An arginine on a strand of the target lies at the centre of this site's polar contacts, with one antibody chain meeting its backbone and the other its side chain. The target is the transcription factor Pcc1 from Nitrososphaera, and the binder is an antibody Fv. All structures and binding outcomes here are computed, not measured.

Target sequence: MKSYRAKIRVSAKSSRVAASIHDALAPDLKRLPKTEGRAAISLKNSDIIFDIETPDIASLRASINSYIRLADASYKCIVTAASNN

Starting design: VH: EVQLVESGAEVKKPGASVKVSCKASGYTFTDSLIHWVRQAPGQRLEWMGWIFANNGETKYSQKFQDRVTITRDTSASTAYMELSSLRSEDTAIYYCARTRAIQLNPGLTVYAEPLDYWGQGTLVTVSS VL: QSALTQPASVSGSPGQSITISCTGTSSDIGDGDDVSWFQQHPGKAPKLMLYDDTERASGVSSRFSGSKSGNTASLTISGLQAEDEADYYCSSRAGENKRVFGGGTKLTVL

Folding the sequences together gives this model.
């Protein structure tokens, strides 16, 4: 059975923003069903790294798109919260 | 069929400037960094700088920052590198190479495989 | 000024495995992460073989593998073939997505 892997690097402008996005997303990644594959998230300086493994290419593409959209949404929430203070 | 096609070889005298072009095709040009890397005969690869084709932002190697200018024309899907005050040691092949980059929002950019496609190289010869 | 250290040359026979090392200077290259490897045949542009330490670029044979331990990255080529004879460069990503290159290693297949 083949598995499909991708590593996605999302760079933020600061390490503080990257850490906030990482912390916001890490619990959600732990709740993925094993049958849909696995994903890991890590933080390196100002970069958030998603390591994704799925049983087929269609699932890989869907996961990549989902994580990119979650990172974007998390950033927008963080920026909005900072502006209100 | 991603391609980066560079302009032709140049012969220059010391003190002159050279401007090398790099025309991209087969992908969305604005979704990339275009790097410039040179290689003198028999020498190592030397990174000079990049431009983000999306917004025109540049970063330069400390070695070249006073003499290099990287620009782009999005309507022509072309990046340019201009090196001024040429010396004989600037004789080299000048490559462009891309890294796909998508800006999700002002604070987040996604990067793919670095330097995944290269131009064919432009020989610049500086001789008196 | 950052630099990555590679051996000047390595050699091997067809069918053997060889390893090329790449050692960074920790203070000169920032974080020293994201090692990539490039293959360059004479007169040709470099070709991306590996990125992010271990990931193969699209279309690259599984004979090429990468690893990283401490400040040293390694490129291993198994089942050497004549066409593997080339120069190999490691590169790391520095701050602001700048690049640092190693001095290159000439691989000879005997």
């Amino acid at each position: 059975m083949k598995s499909y892997r991708a590593k996605i690097r999302v760079s933020a402008k600061s390490s503080r923003v990257a850490a906030s996005i990482h912390d916001a997303l890490a619990p959600d990644l732990k709740r993925l069903p094993k049958t849909e594959g696995r994903a890991a998230i890590s933080l390196k300086n100002s970069d958030i790294i998603f390591d994704i493994e799925t049983p087929d290419i269609a699932s890989l593409r869907a996961s990549i798109n989902s994580y990119i959209r979650l990172a974007d949404a998390s950033y927008k929430c963080i920026v909005t919260a900072a502006s209100n203070n | 069929e991603v391609q980066l096609v560079e302009s032709g070889a140049e012969v220059k005298k010391p003190g002159a400037s050279v401007k090398v072009s790099c025309k991209a095709s087969g992908y969305t040009f604005t979704d990339s960094l275009i790097h410039w890397v040179r290689q003198a005969p028999g020498q190592r690869l030397e990174w000079m700088g990049w431009i983000f084709a999306n917004n025109g932002e540049t970063k330069y190697s400390q070695k070249f920052q006073d003499r290099v200018t990287i620009t782009r024309d999005t309507s022509a899907s072309t990046a340019y590198m201009e090196l001024s005050s040429l010396r004989s040691e600037d004789t080299a092949i000048y490559y462009c190479a891309r890294t796909r980059a998508i800006q999700l929002n002002p604070g987040l950019t996604v990067y793919a495989e670095p330097l995944d496609y290269w131009g064919q190289g432009t020989l610049v010869t500086v001789s008196s | 000024q950052s630099a990555l250290t590679q051996p000047a040359s390595v050699s091997g026979s067809p069918g053997q495995s060889i390893t090329i090392s790449c050692t960074g200077t920790s203070s000169d290259i920032g974080d020293g992460d994201d090692v990539s490897w490039f293959q360059q045949h004479p007169g040709k542009a470099p070709k991306l073989m590996l990125y992010d330490d271990t990931e193969r670029a699209s279309g690259v044979s599984s004979r090429f593998s990468g690893s990283k331990s401490g400040n040293t990255a390694s490129l291993t080529i198994s089942g050497l073939q004549a066409e593997d004879e080339a120069d190999y460069y490691c590169s790391s990503r520095a701050g602001e997505n700048k690049r640092v290159f190693g001095g290159g290693t000439k691989l000879t297949v005997l």

Residues are numbered sequentially along each chain, not by an antibody scheme. In the starting model, the CDR-H3 loop runs beside the target strand, where heavy-chain Tyr111 and Thr109 make backbone hydrogen bonds with target Arg9 and Ser11. Heavy-chain Leu104, Asn105 and Leu108 reach the neighbouring target helix, which carries Ile68, Ala71, Asp72 and Tyr75. Light-chain Asp33, Asp34 and Asp52 form salt bridges with target Arg9.

What happens when heavy-chain L108S is combined with light-chain D34K?

Result: Predicted affinity decreases sharply, and the starting design is kept. Heavy-chain Leu108 sits among target Val10, Ala12, Ile21, Ala71 and Tyr75, while light-chain Asp34 pairs with target Arg9. The variant cannot be placed reliably. Serine probably underfills the hydrophobic pocket, and lysine may repel the arginine, but their effects cannot be separated.

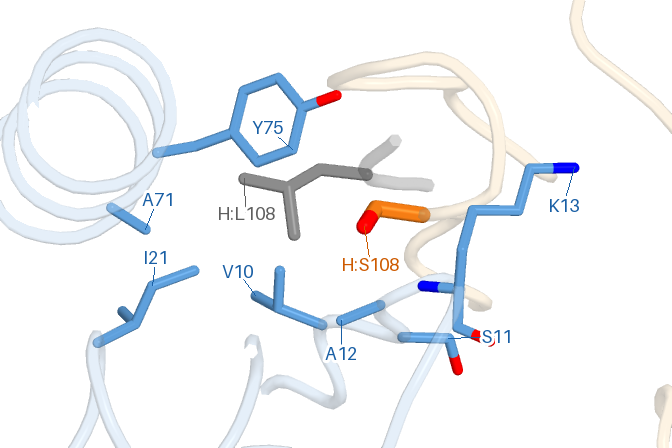
Heavy-chain L108S laid onto the earlier pose, with the old side chain gray, the new one orange, and target Val10, Ile21, Ala71, Tyr75 and their neighbours blue. Dashes in these pictures mark polar contacts in a single prediction; some don't hold up in repeat predictions, and the text doesn't count them.

How does light-chain E55Q, which removes a charge from CDR-L2, fare?

Result: Predicted affinity is about the same, so the starting design stays. The glutamate's salt bridge with target Arg5 gives way to a glancing contact, and heavy-chain Val110 loses its packing against target Val10. The bridge seems to contribute little, perhaps because water competes for both charges.

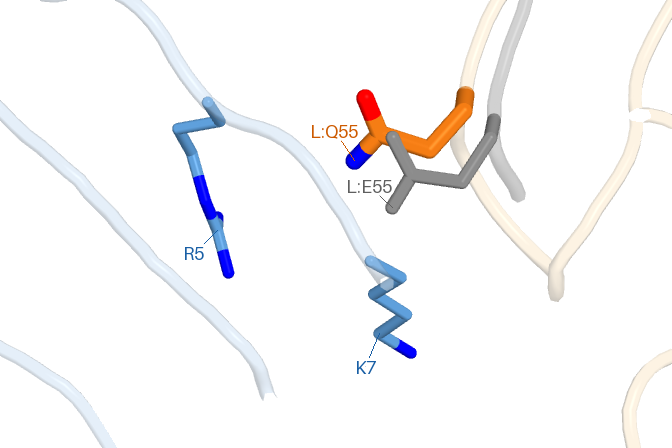
Light-chain E55Q beside target Arg5 and Lys7.

What follows from making heavy-chain L104I and L108P together?

Result: This variant underperforms badly in silico and is dropped. The first leucine contacts target Ile68 and Asp72, and the second occupies the pocket. With both replaced, no dependable binding arrangement emerges. Proline restricts the backbone and could distort the loop, though this pair alone cannot establish the cause.

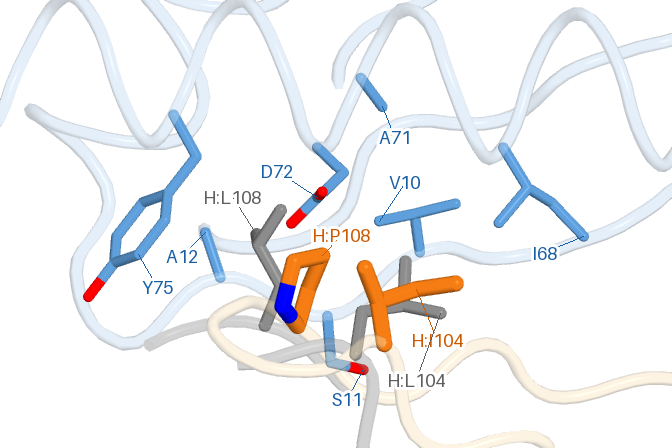
Heavy-chain L104I and L108P near target Val10, Ile68, Asp72 and Tyr75.

What does heavy-chain L104I do alone?

Result: It is predicted to bind more tightly and becomes the best design so far. Isoleucine touches the same target residues, Ile68 and Asp72, while heavy-chain Val110 loses contact with target Val10. These contacts do not explain the gain, although branching nearer the backbone may suit the loop. Suspicion for the previous loss now falls on the proline.

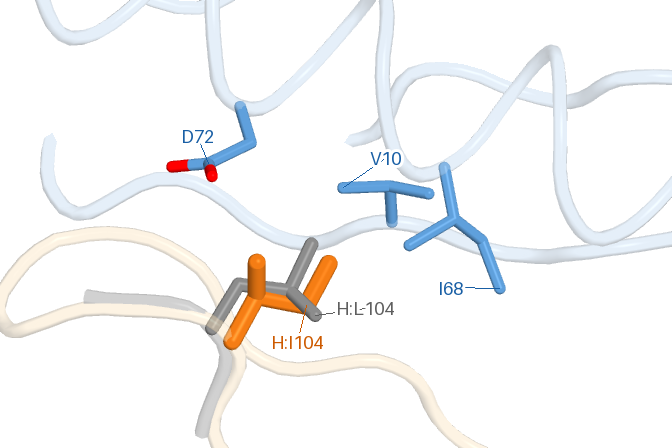
Heavy-chain L104I with target Val10, Ile68 and Asp72.

How does the design respond to heavy-chain Y111F plus E113N?

Result: Predicted affinity increases, and both substitutions are carried forward. Phenylalanine keeps the tyrosine's backbone hydrogen bond with target Arg9 and its packing against target Ser11. Heavy-chain position 113 has no stable target contact before or after. Shedding a hydroxyl or a negative charge could help, but the contacts single out neither.

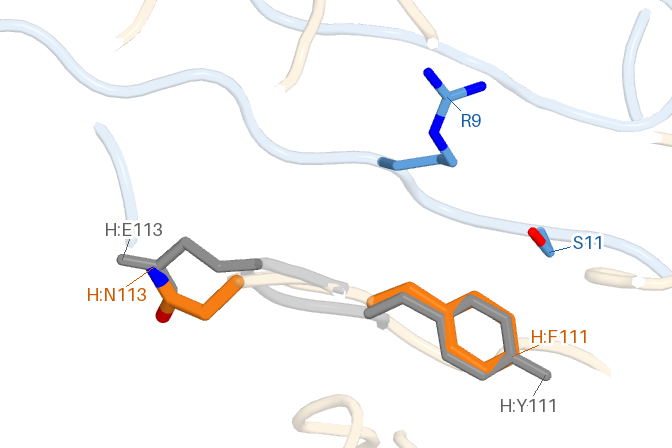
Heavy-chain Y111F and E113N with target Arg9 and Ser11.

What is the effect of heavy-chain G107F with L108T?

Result: The pair is predicted to bind far more weakly and is discarded. In the best design so far, the glycine only brushes target Ser11, Ala12, Lys13 and Tyr75, while the leucine fills the pocket. The variant's placement is uncertain. Phenylalanine may crowd the loop, the smaller and more polar threonine may suit the pocket poorly, or both may matter.

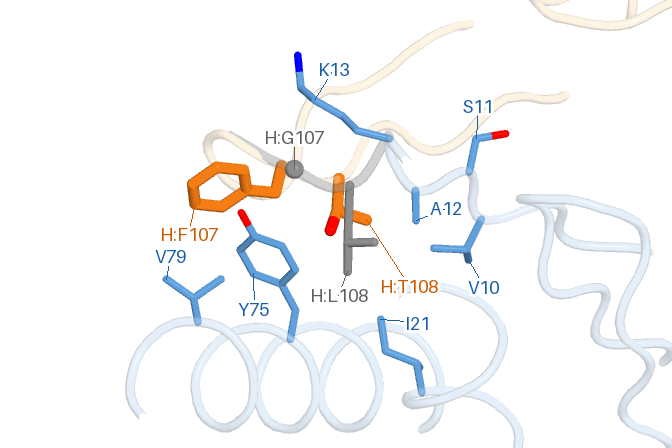
Heavy-chain G107F and L108T laid onto the earlier pose, near target Val10, Lys13, Ile21 and Tyr75.

What about heavy-chain T109I, alongside the target strand?

Result: It performs about equally in silico and is not kept. Isoleucine makes the same backbone hydrogen bond with target Ser11 as threonine. That bond uses main-chain atoms, which probably explains why the side-chain hydroxyl is dispensable.

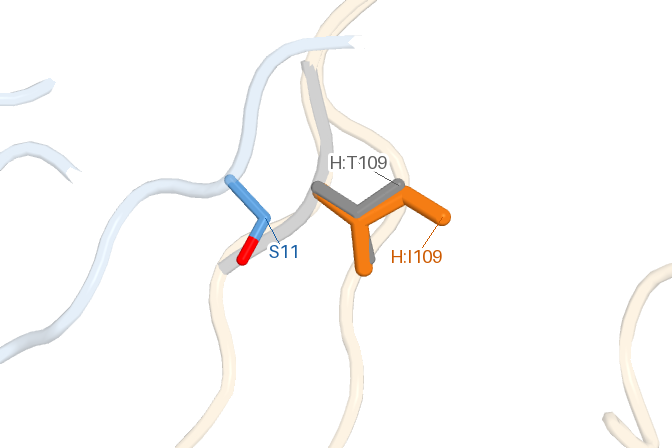
Heavy-chain T109I beside target Ser11.

How does light-chain D33S, in CDR-L1, compare?

Result: Predicted affinity hardly moves, and the aspartate stays. At this stage it forms salt bridges with target Lys7 and Arg9, whereas serine merely grazes target Lys44. Even a residue with several charged partners can apparently add little overall.

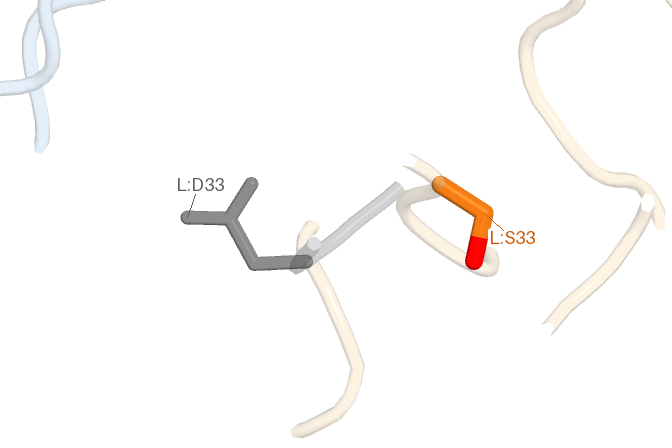
Light-chain D33S, with the old binder laid onto the new pose and no target residue near enough to draw.

What happens with heavy-chain N105H, facing the target helix?

Result: Predicted affinity decreases greatly, so the asparagine is retained. Histidine preserves the hydrogen bond to target Asp72 and the packing against Tyr75, and adds packing against target Asp72 and Lys76. Heavy-chain Gly107 also gains a backbone hydrogen bond with target Lys13. However, heavy-chain Leu108 loses contact with target Ile21 and Ala71. The larger ring may lever that leucine partly out of its pocket, at a cost the new contacts cannot repay.

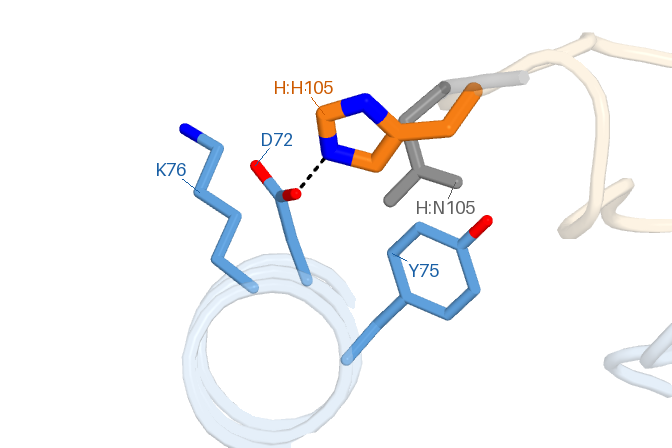
Heavy-chain N105H with target Asp72, Tyr75 and Lys76.

What does light-chain E55Q do now that the heavy chain has changed?

Result: Again the variant is predicted to bind about as tightly, and it is set aside. The salt bridge with target Arg5 fades to a faint contact, and heavy-chain Ile104 loses its packing against target Asp72. The same outcome in two backgrounds supports a minor role for this bridge.

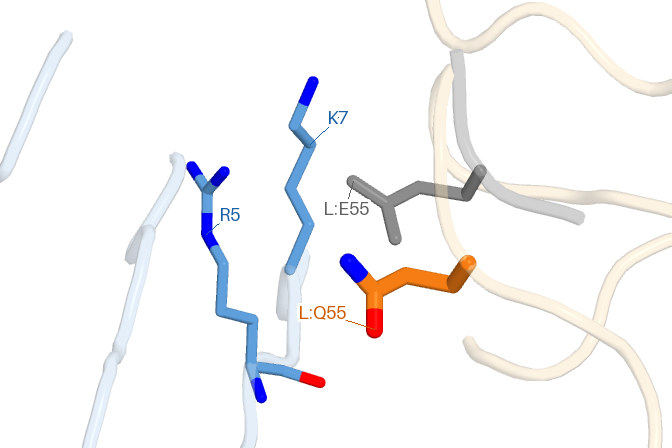
Light-chain E55Q near target Arg5 and Lys7.

What comes of light-chain R93L, in CDR-L3?

Result: There is no clear change in predicted affinity, and the arginine remains. Leucine still rests against target Arg9 and removes a close pairing of positive charges, but gives up a salt bridge with target Asp47. Elsewhere, heavy-chain Phe111 and light-chain Asn97 gain contacts with target Arg9, light-chain Asp33 switches its bridge from target Lys7 to Lys44, and heavy-chain Ile104 loses target Asp72. These gains and losses may cancel.

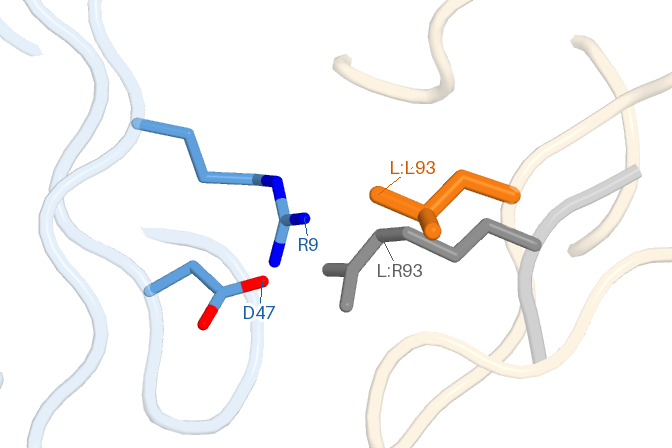
Light-chain R93L with target Arg9 and Asp47.

How does heavy-chain V110A, between the two strand-pairing residues, perform?

Result: It outperforms the best design so far in silico and takes its place. Valine leans against target Ile68, whereas alanine only skims target Ile8, Arg9 and Val10. Meanwhile, heavy-chain Ile104 gains packing against target Val10. A smaller side chain may give that isoleucine room to settle.

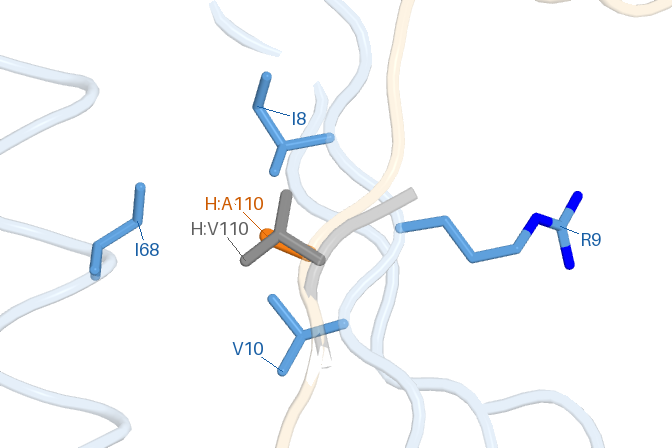
Heavy-chain V110A among target Ile8, Arg9, Val10 and Ile68.

What does heavy-chain A112Y do farther along the loop?

Result: Predicted affinity stays roughly level, and the alanine is kept. Its faint contacts with target Lys7 and Ile8 give way to tyrosine packing against Ile8, and light-chain Asp33 gains a salt bridge with target Arg9. There seems to be room for a ring here, but little reward.

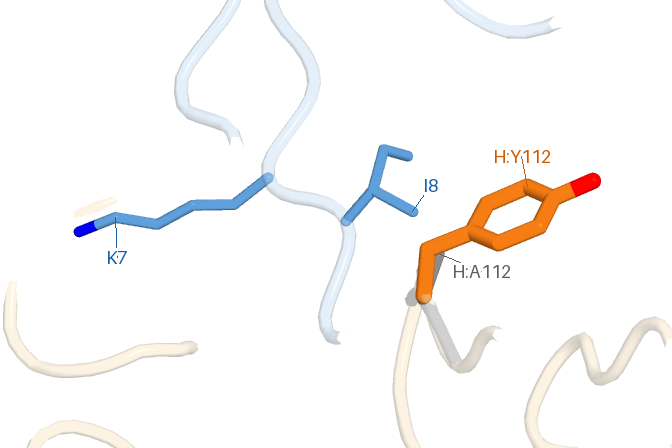
Heavy-chain A112Y beside target Lys7 and Ile8.

How does heavy-chain G107R fare?

Result: The variant is predicted to bind more weakly and is dropped. Where glycine lightly touches the target, arginine lies against target Lys13 and Tyr75. Its positive charge near that lysine may be unfavorable, or the loop may need glycine's backbone freedom, which would also fit the earlier phenylalanine variant.

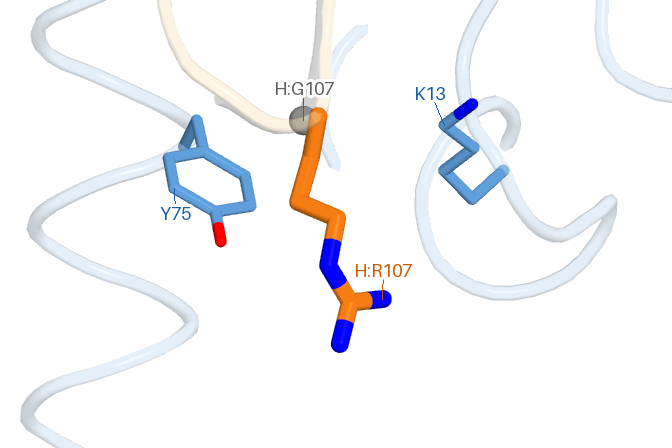
Heavy-chain G107R with target Lys13 and Tyr75.

What is the effect of light-chain R93I?

Result: The variant roughly matches the best design so far in silico and is not adopted. Isoleucine keeps the packing against target Arg9 without bringing a positive charge beside it. Heavy-chain Phe111 gains packing against that arginine, the backbone of light-chain Gly32 forms a hydrogen bond to it, and light-chain Asp33 gains a salt bridge with target Lys44. As with leucine, removing the apparent repulsion brings no clear benefit, and the contacts do not show why.

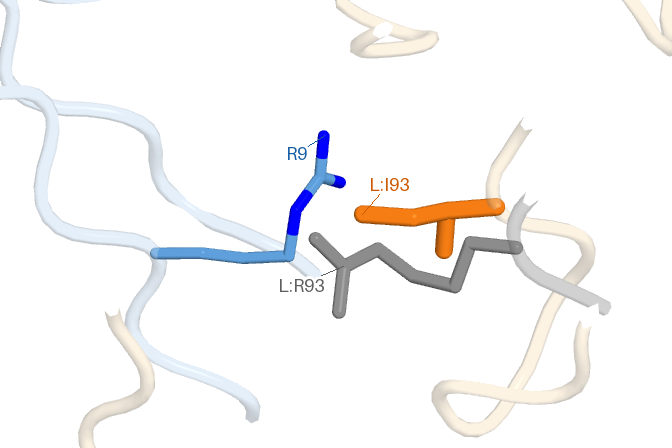
Light-chain R93I beside target Arg9.

What does heavy-chain L108P do alone?

Result: Predicted affinity decreases steeply, and the leucine stays. Leucine nestles among target Val10, Ala12, Ile21, Ala71 and Tyr75, whereas the proline variant yields no trustworthy model of the complex. This substitution is therefore enough to cause a large predicted loss. Proline probably cannot reach into the pocket and may also bend the loop away from the strand.

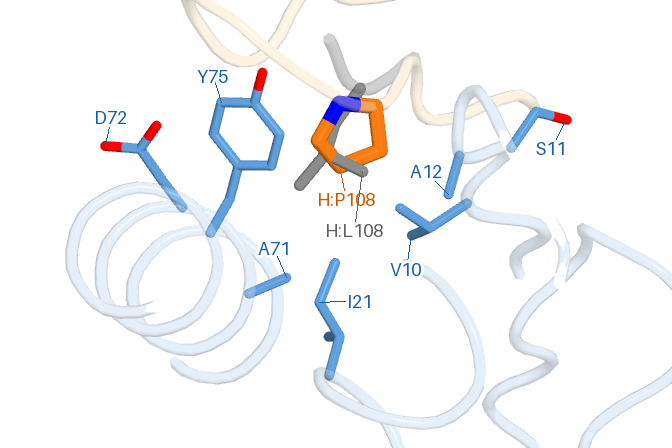
Heavy-chain L108P with target Val10, Ala12, Ile21, Ala71 and Tyr75.

What happens when heavy-chain L108Y is paired with T109R?

Result: This variant is predicted to bind much more weakly, and neither substitution is kept. Before the change, the leucine fills the pocket and the threonine's backbone bonds with target Ser11. Afterwards, the antibody's position is too uncertain to assign contacts. Tyrosine may be too bulky and polar for a pocket that seems closely matched to leucine, but the arginine could also contribute.

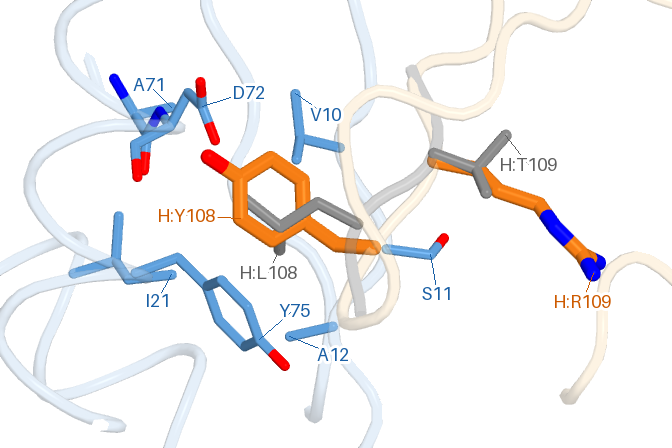
Heavy-chain L108Y and T109R near target Val10, Ser11, Ile21, Ala71 and Tyr75.

How does light-chain D52T, in CDR-L2, compare?

Result: Predicted affinity is essentially unchanged, so the aspartate is retained. Both side chains rest against target Lys7, and in the variant light-chain Asp33 gains a salt bridge with target Arg9. A negative charge at light-chain position 52 appears unnecessary in this background.

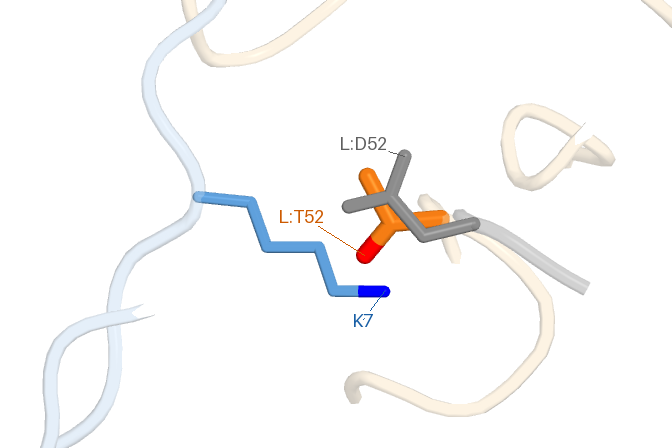
Light-chain D52T beside target Lys7.

The best design overall carries heavy-chain L104I, V110A, Y111F and E113N, with the light chain unchanged. It is predicted to bind far more tightly than the starting design, and its interface is modelled with confidence.

Final design: VH: EVQLVESGAEVKKPGASVKVSCKASGYTFTDSLIHWVRQAPGQRLEWMGWIFANNGETKYSQKFQDRVTITRDTSASTAYMELSSLRSEDTAIYYCARTRAIQINPGLTAFANPLDYWGQGTLVTVSS VL: QSALTQPASVSGSPGQSITISCTGTSSDIGDGDDVSWFQQHPGKAPKLMLYDDTERASGVSSRFSGSKSGNTASLTISGLQAEDEADYYCSSRAGENKRVFGGGTKLTVL

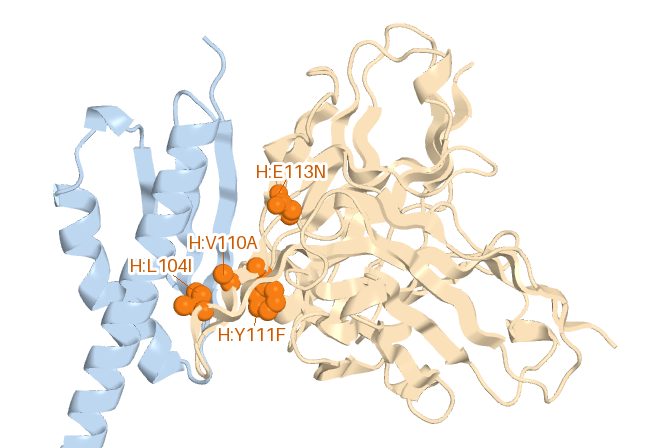
The whole final complex, with the target pale blue, the binder pale orange, and the side chains that differ from the start as orange spheres.

Against this target, the predictions favor a CDR-H3 loop that pairs with the strand and seats heavy-chain Leu108 in the pocket formed by target Val10, Ala12, Ile21, Ala71 and Tyr75. Every variant replacing that leucine underperforms greatly in silico, though only proline is tested alone. Around it, the favored heavy-chain residues are a compact, polar asparagine at 105 to meet target Asp72 and Tyr75, a glycine at 107, and a branched, hydrophobic isoleucine at 104 against target Val10 and Ile68, with a small alanine at 110 that may leave it room.

Heavy-chain positions 109 and 111 hold target Ser11 and Arg9 through the backbone. Threonine and isoleucine serve about equally at 109, and phenylalanine at 111 is favored together with asparagine at 113. The light chain is more forgiving: removing a single charge at position 33, 52, 55 or 93 leaves predicted affinity about the same. The predictions argue against disturbing heavy-chain Leu108 or enlarging its neighbours at 105 and 107, even when a bigger side chain adds contacts.